# Reading a nanobody interface through its swaps

The surface this nanobody covers is built mostly from β-strands, with adjoining loops and part of a helix, and mixes nonpolar side chains with charged ones. It belongs to an ErfK/YbiS/YcfS/YnhG family protein from Catenulispora, possibly a single domain of it.

Target: MTGRVICIDMETRTLLWVVDGKPQYGMDVRFGDENNPTRKGKFDITLKMEHCISTIYHTSMPDAMFFSGGEAVHFSIDFATYGYAHHSHGCVNVRDRAAVAKLFADTKLGDGVVVY

Starting nanobody: QVQLQESGGGLVQAGSSLRLACAATGSISSFVLLGWYRQAPGKQRGMVAIIMRRGITDYADSVKGRFTISRDNAKNTVYLQMNSLKPEDTATYYCHAANLPRGGGVYPVTDYWGQGTQVTVSS

Predicted starting complex, target first:
Amino acid sequence: MTGRVICIDMETRTLLWVVDGKPQYGMDVRFGDENNPTRKGKFDITLKMEHCISTIYHTSMPDAMFFSGGEAVHFSIDFATYGYAHHSHGCVNVRDRAAVAKLFADTKLGDGVVVY
Amino acid sequence: QVQLQESGGGLVQAGSSLRLACAATGSISSFVLLGWYRQAPGKQRGMVAIIMRRGITDYADSVKGRFTISRDNAKNTVYLQMNSLKPEDTATYYCHAANLPRGGGVYPVTDYWGQGTQVTVSS
């Protein structure tokens, strides 16, 4: 990881923004369940949409950073409200609106995303 | 109040091996990331190797296949095994640890650095 990478740890349920091997900041995340698991692997940000609505689930996805098909890192009001009592449909949910906005501002298309 | 102390540097000939160690005054198991950086005179400090809490590692391209980072949580120590050393590996090597004190929003990262240990590789 010689550049810019979003590192997502599924065990600790944390996201780190890492630049040149140094973590810059982190935030809480949650994932999909066994029926809609969040994909592990190495990806890149392929699309960023500040105002996104899922056409499949009809849910708001503010500050969406897509990395794997329809999976994105985005703000979730459901996660902000219900915490870890609920799950995503595979996306990486952030529960703090300001945190995800900061990440959205700092990231670019092609930046790495590692889910592990 | 975490303090990091590097050791194992020195003057060696090209092709030699060295093992750097970085001892911490507290538990390293809680750090989100541990790493080694190096800085040669007139250059920017650059990443050499990192190891994340769950064992994921990454390396600078210039050291891949020659250097190995590892950790011993019981001894609160992170290591850098440096094989097939080259003169261009000459630098001050710094240990780095990052902590992520959790909150409700953006977690600020706290960085800790050692004072560095010199590695000099002669041809």

Every structure and effect described here comes from computational prediction, and no binding has been measured. Numbering runs sequentially along each chain, without an antibody numbering scheme. Swaps are always in the binder. Each variant is compared with the parent sequence, the best design so far, and its swaps are kept only if it improves on that parent.

## Val109Tyr

Binder Val109, in CDR3, rests against target Pro23, Gln24 and Tyr25. What happens with a large aromatic ring here?

Result: The swap is expected to reduce affinity. Tyrosine touches only Pro23 of the three, and although binder Leu100 picks up target Pro23 and Tyr25, the site probably suits a compact side chain.

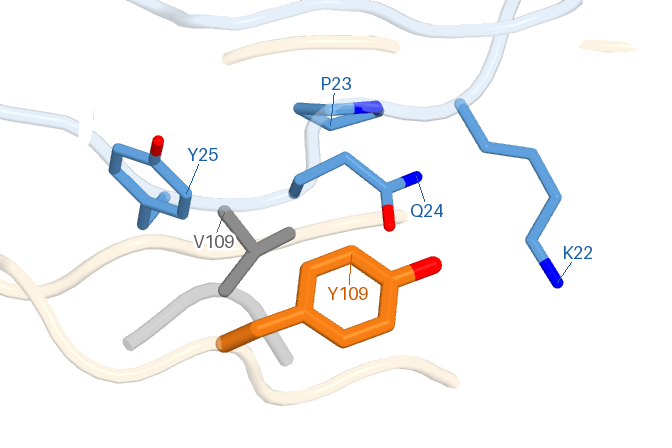
Val109Tyr beside target Lys22 to Tyr25, with the old side chain gray, the new one orange and target residues blue. Dashes in these pictures mark polar contacts in a single prediction; the discussion ignores those that don't recur across predictions.

## Arg102Ala

Binder Arg102, in CDR3, hydrogen-bonds to the backbone of target Thr12. Can a methyl group take its place?

Result: Lower affinity is expected. Alanine makes no lasting contact, presumably lacking both reach and a side-chain donor. A new salt bridge from binder Asp111 to target Lys22 does not compensate.

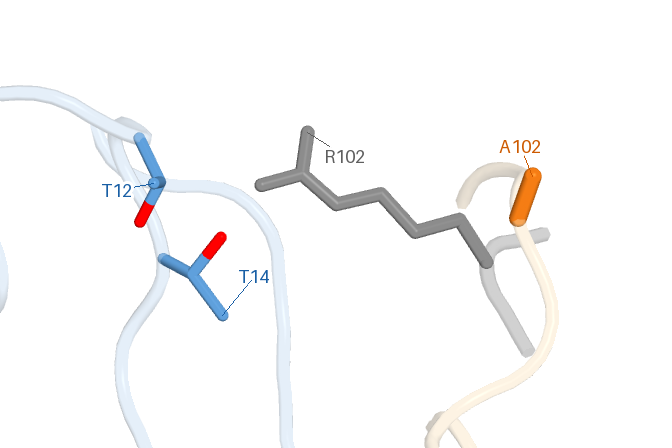
Arg102Ala with target Thr12 and Thr14.

## Arg102Gln

Glutamine is neutral but can donate hydrogen bonds. Can it replace binder Arg102 at the target's Thr12 backbone?

Result: This too is expected to reduce affinity. Glutamine finds no stable partner, which suggests that arginine's length or charge matters beyond simple polarity.

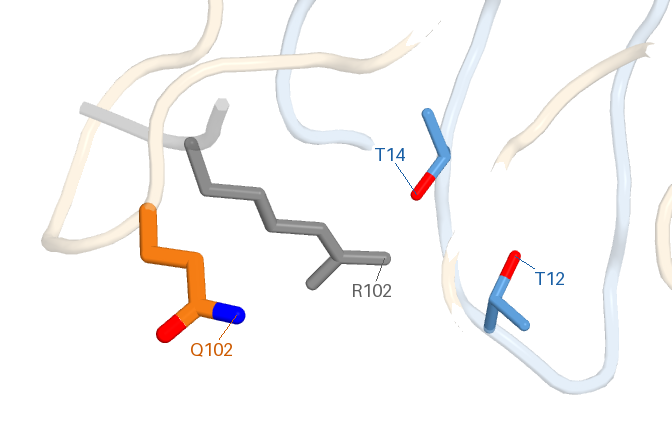
Arg102Gln near target Thr12 and Thr14.

## Leu100Phe

Binder Leu100, in CDR3, lies against target Leu16. How does a bigger hydrophobic group fare?

Result: The expected effect is reduced affinity. Phenylalanine still touches Leu16, so the contacts offer no explanation, though a flat ring may fit less well than a branched chain.

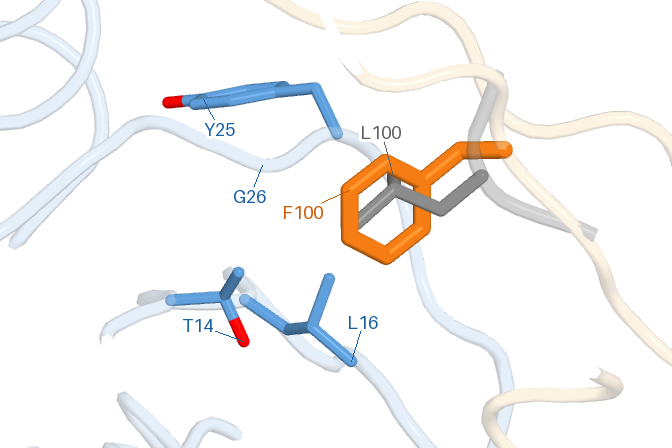
Leu100Phe with target Thr14, Leu16, Tyr25 and Gly26.

## Ile50Ser, Arg54Asn and Tyr107Glu

In CDR2, binder Ile50 touches target Gly21, while Arg54 forms salt bridges with target Asp9 and Glu11 and contacts Tyr116. Binder Tyr107, in CDR3, lies along target Gly26 to Asp28, hydrogen-bonding at both ends. What do three smaller polar residues do?

Result: Affinity is expected to fall sharply, and the binder can no longer be placed reliably. Lost salt bridges, lost packing and a negative charge near target Asp28 could all contribute.

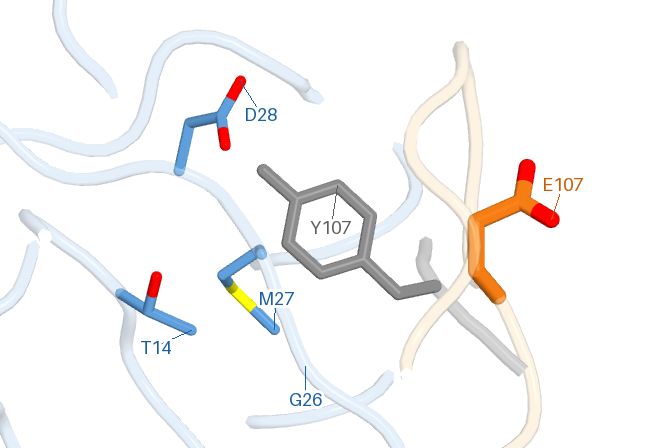
Tyr107Glu with target Thr14, Gly26, Met27 and Asp28.

## Val109His

Histidine is smaller than tyrosine. Can it take over binder Val109's contacts with target Pro23, Gln24 and Tyr25?

Result: A large reduction in affinity is expected, and the predicted binding arrangement becomes uncertain. Both rings fare worse than valine, so a small nonpolar group seems preferred.

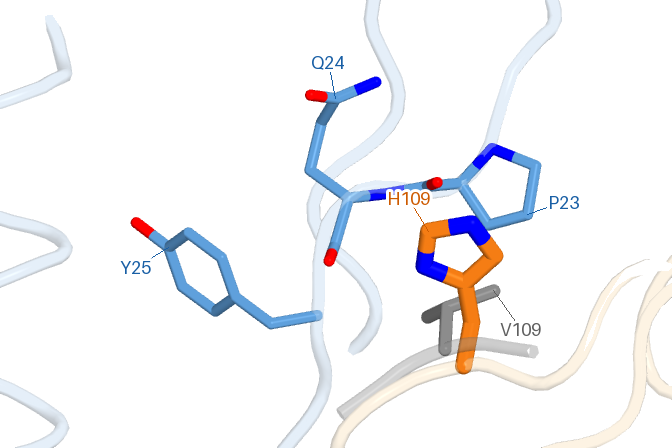
Val109His beside target Pro23, Gln24 and Tyr25.

## Arg53Lys, Ile56Phe and Gly105Ser

In CDR2, binder Arg53 grazes target Thr12 and Ile56 leans on target Tyr116. Binder Gly105, in CDR3, brushes target Gly26, Met27, Asp96 and Ala99. How does this combination compare?

Result: Together the swaps are expected to reduce affinity. Phenylalanine trades Tyr116 for target Met1, Lys42 and Val114, lysine holds no contact, and serine remains peripheral. Leaving Tyr116 may be costly, but no swap is isolated.

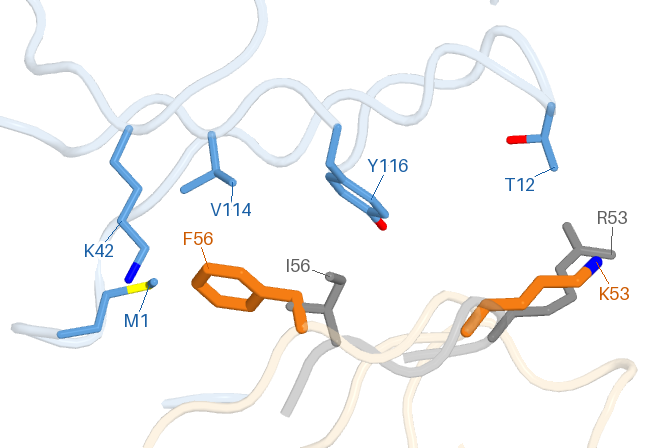
Ile56Phe and Arg53Lys with target Met1, Thr12, Lys42, Val114 and Tyr116.

## Pro101Ile

Binder Pro101, in CDR3, has no persistent contact with the target. Does replacing it matter?

Result: The swap is expected to enhance affinity greatly, and it joins the parent sequence. Isoleucine makes no lasting contact either, but neighboring Arg102 moves its hydrogen bond from the target's Thr12 backbone to Thr14. Removing proline's backbone constraint may let the loop settle more favorably.

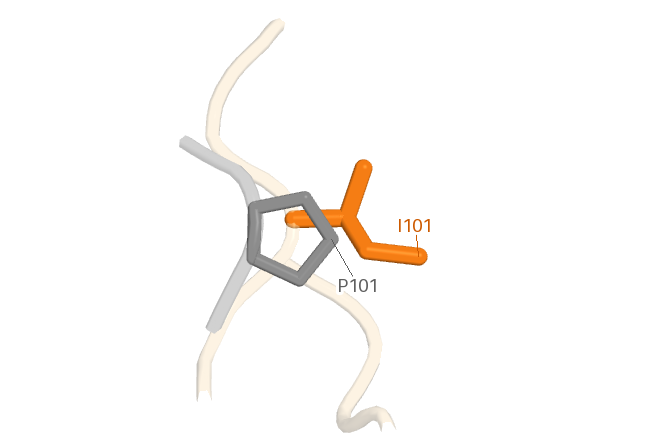
Pro101Ile, with no target residue close enough to draw.

## Arg54Lys, Val106Ile and Tyr107Leu

Binder Arg54 pairs with target Asp9 and Glu11 and touches Tyr116. In CDR3, Val106 meets target Tyr25, Ala99 and Lys102, and Tyr107 runs along target Gly26 to Asp28. What follows when charge and broad hydrophobic character stay but shapes change?

Result: Enhanced affinity is expected, and all three swaps enter the parent sequence. Lysine keeps Glu11 and Tyr116, isoleucine keeps valine's partners, and leucine keeps the backbone hydrogen bond to Gly26 while releasing Asp28. Binder Arg53 gains a salt bridge to target Glu11, and binder Leu33 and Leu100 reach target Val18 and Thr14, respectively. The benefit may come from this wider adjustment and cannot be assigned to one swap.

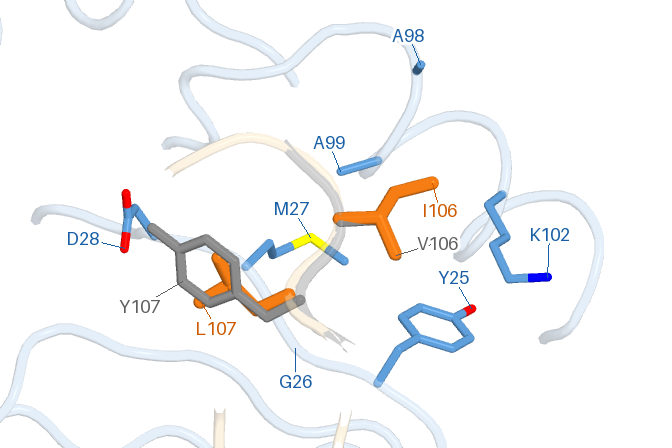
Val106Ile and Tyr107Leu with target Tyr25 to Asp28, Ala99 and Lys102.

## His96Asp, Leu107Lys and Asp111Gln

In CDR3, binder His96 skims target Lys22 and Pro23, Leu107 lies on target Gly26 and Met27, and Asp111 pairs with target Lys22. What does redistributing charge do?

Result: Expected affinity is essentially unchanged, so the parent stays. Binder Lys107 forms a salt bridge with target Asp28, but binder Arg102 loses its own to that residue. Asp96 makes no lasting contact, and Gln111 gives up the Lys22 pairing. Gains and losses may cancel.

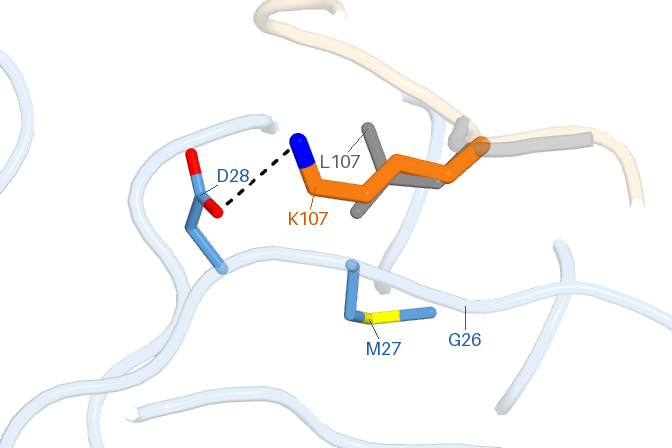
Leu107Lys with target Gly26, Met27 and Asp28.

## Ala98Phe

Binder Ala98, in CDR3, sits against target Pro23. What does a phenyl ring do here?

Result: It is expected to reduce affinity. The ring touches target Lys22 as well as Pro23, but binder framework residue Tyr37 loses its hydrogen bond to the Lys22 backbone. The bulk probably disturbs a close fit.

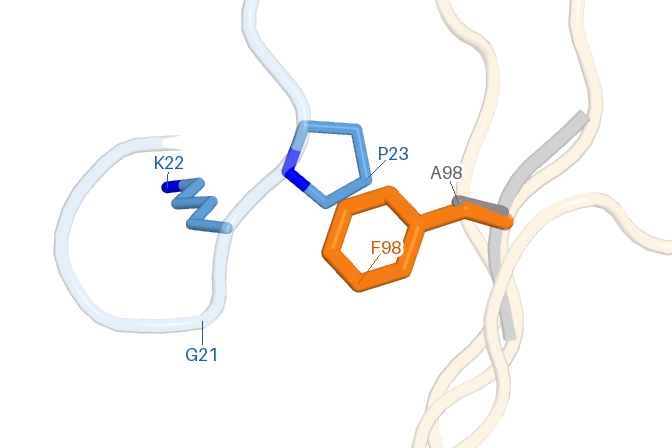
Ala98Phe beside target Gly21, Lys22 and Pro23.

## Val32Asp, Leu33Gln and Arg53Ile

In CDR1, binder Val32 covers target Leu16, and Leu33 covers target Val18 and Pro23. Binder Arg53 now pairs with target Asp9 and Glu11. What if the nonpolar residues turn polar and the charged one nonpolar?

Result: The trio is expected to reduce affinity substantially. Aspartate and isoleucine lose their contacts, while glutamine leaves Val18 and hydrogen-bonds to the target's Gly21 backbone. Mismatched chemistry at both patches is the likely cause, though each swap's share is unknown.

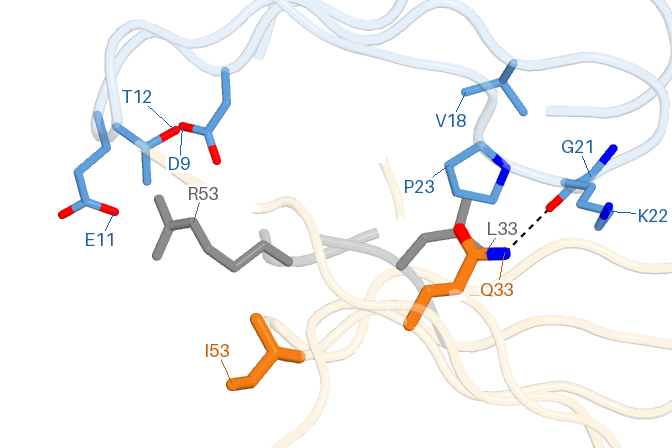
Leu33Gln and Arg53Ile with target Asp9, Glu11, Val18, Gly21 and Pro23.

## Thr110Gln

Binder Thr110, in CDR3, makes no sustained contact with the target. Does a longer polar side chain change anything?

Result: No appreciable change in affinity is expected, and threonine stays. Glutamine also finds no partner, probably because this position lies outside the interface.

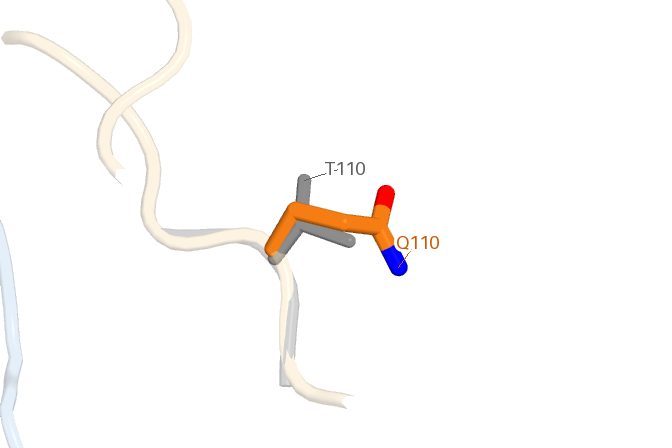
Thr110Gln, with no target residue near enough to show.

## Leu100Arg

Binder Leu100 now touches target Thr14, Leu16 and Gly26. How does a long, charged side chain compare?

Result: A steep drop in affinity is expected. Arginine hydrogen-bonds to Thr14 but leaves Leu16 and Gly26, and binder Val109 loses target Gln24. Taken with the phenylalanine variant, this suggests that both leucine's shape and its hydrophobicity matter.

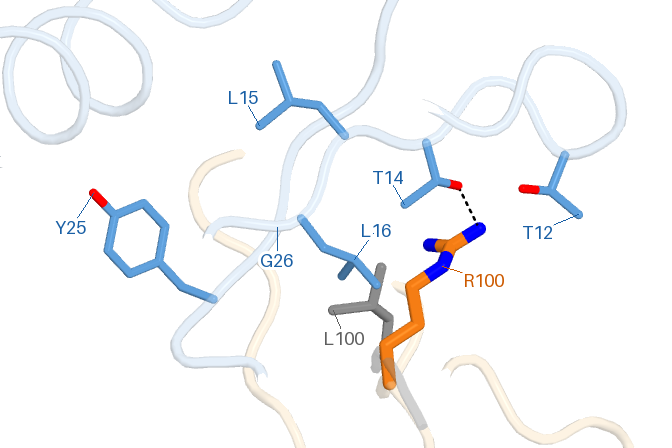
Leu100Arg among target Thr14, Leu16, Tyr25 and Gly26.

## Arg102Phe, Leu107Thr and Asp111Glu

Binder Arg102 touches target Thr14 and pairs with Asp28, Leu107 lies on target Gly26 and Met27, and Asp111 pairs with target Lys22. How do an aromatic ring, a shorter side chain and a longer acid fare?

Result: These swaps are expected to reduce affinity markedly. Phenylalanine makes no lasting contact, threonine keeps Gly26 but loses Met27, and glutamate drops the salt bridge. Losing arginine plausibly contributes, as in the earlier single swaps, but its part is not isolated here.

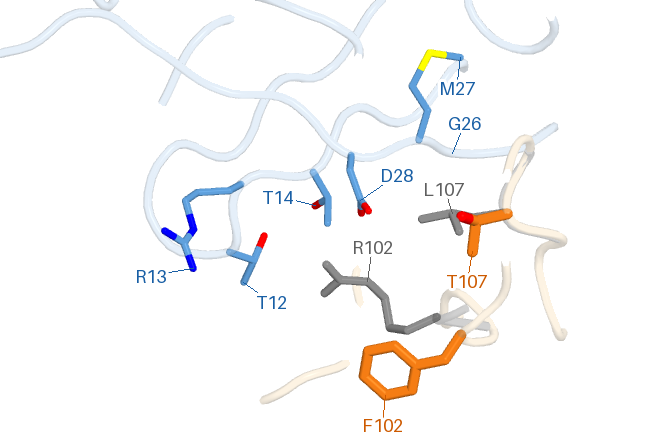
Leu107Thr and Arg102Phe with target Thr14, Gly26, Met27 and Asp28.

## Met52Leu

Binder Met52, in CDR2, nestles against target Cys7 and Tyr116. What does a branched side chain of similar size do?

Result: The swap is expected to enhance affinity and is kept. The partners are unchanged, so the contacts do not explain the gain, though leucine's lower flexibility may help.

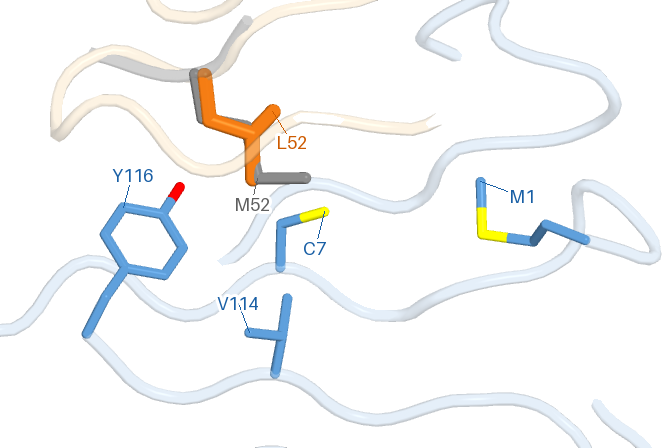
Met52Leu with target Met1, Cys7, Val114 and Tyr116.

## What this target wants from a binder

The best design carries Met52Leu, Arg54Lys, Pro101Ile, Val106Ile and Tyr107Leu. Its interface is modelled with confidence, and its predicted affinity is much higher than the starting nanobody's.

Final nanobody: QVQLQESGGGLVQAGSSLRLACAATGSISSFVLLGWYRQAPGKQRGMVAIILRKGITDYADSVKGRFTISRDNAKNTVYLQMNSLKPEDTATYYCHAANLIRGGGILPVTDYWGQGTQVTVSS

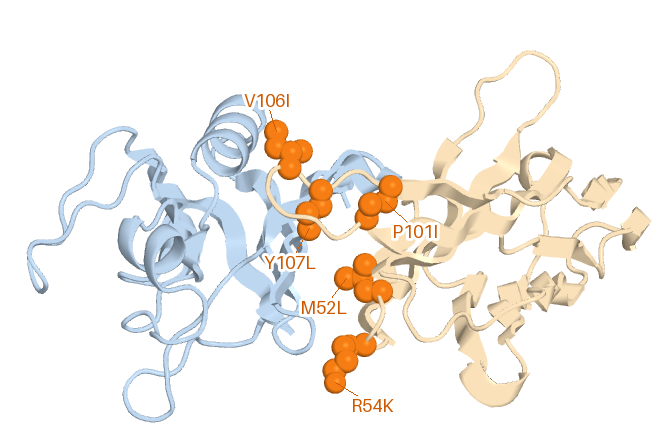
The final complex, with the target pale blue, the binder pale orange and the changed side chains as orange spheres.

The predictions favor aliphatic side chains of modest size across the central strands. Binder Val32, Leu33 and Leu100 cover target Leu16 and its neighbors, while Ala98 and Val109 fit against target Pro23. On the flanks, binder Leu52 and Ile56 meet target Tyr116, and Ile106 meets target Tyr25 and Ala99.

They also favor positive charge facing the target's acids: binder Arg53 and Lys54 near Asp9 and Glu11, and binder Arg102 near Asp28. Binder Tyr37 and Leu107 add hydrogen bonds to the target backbone. At binder position 101, isoleucine is strongly preferred over proline despite making no lasting contact.

The predictions argue against rings at binder positions 98, 100 and 109, against arginine at 100, and against replacing Arg102. An extra hydrogen bond or contact brings no expected benefit in these variants when it displaces packing that already fits.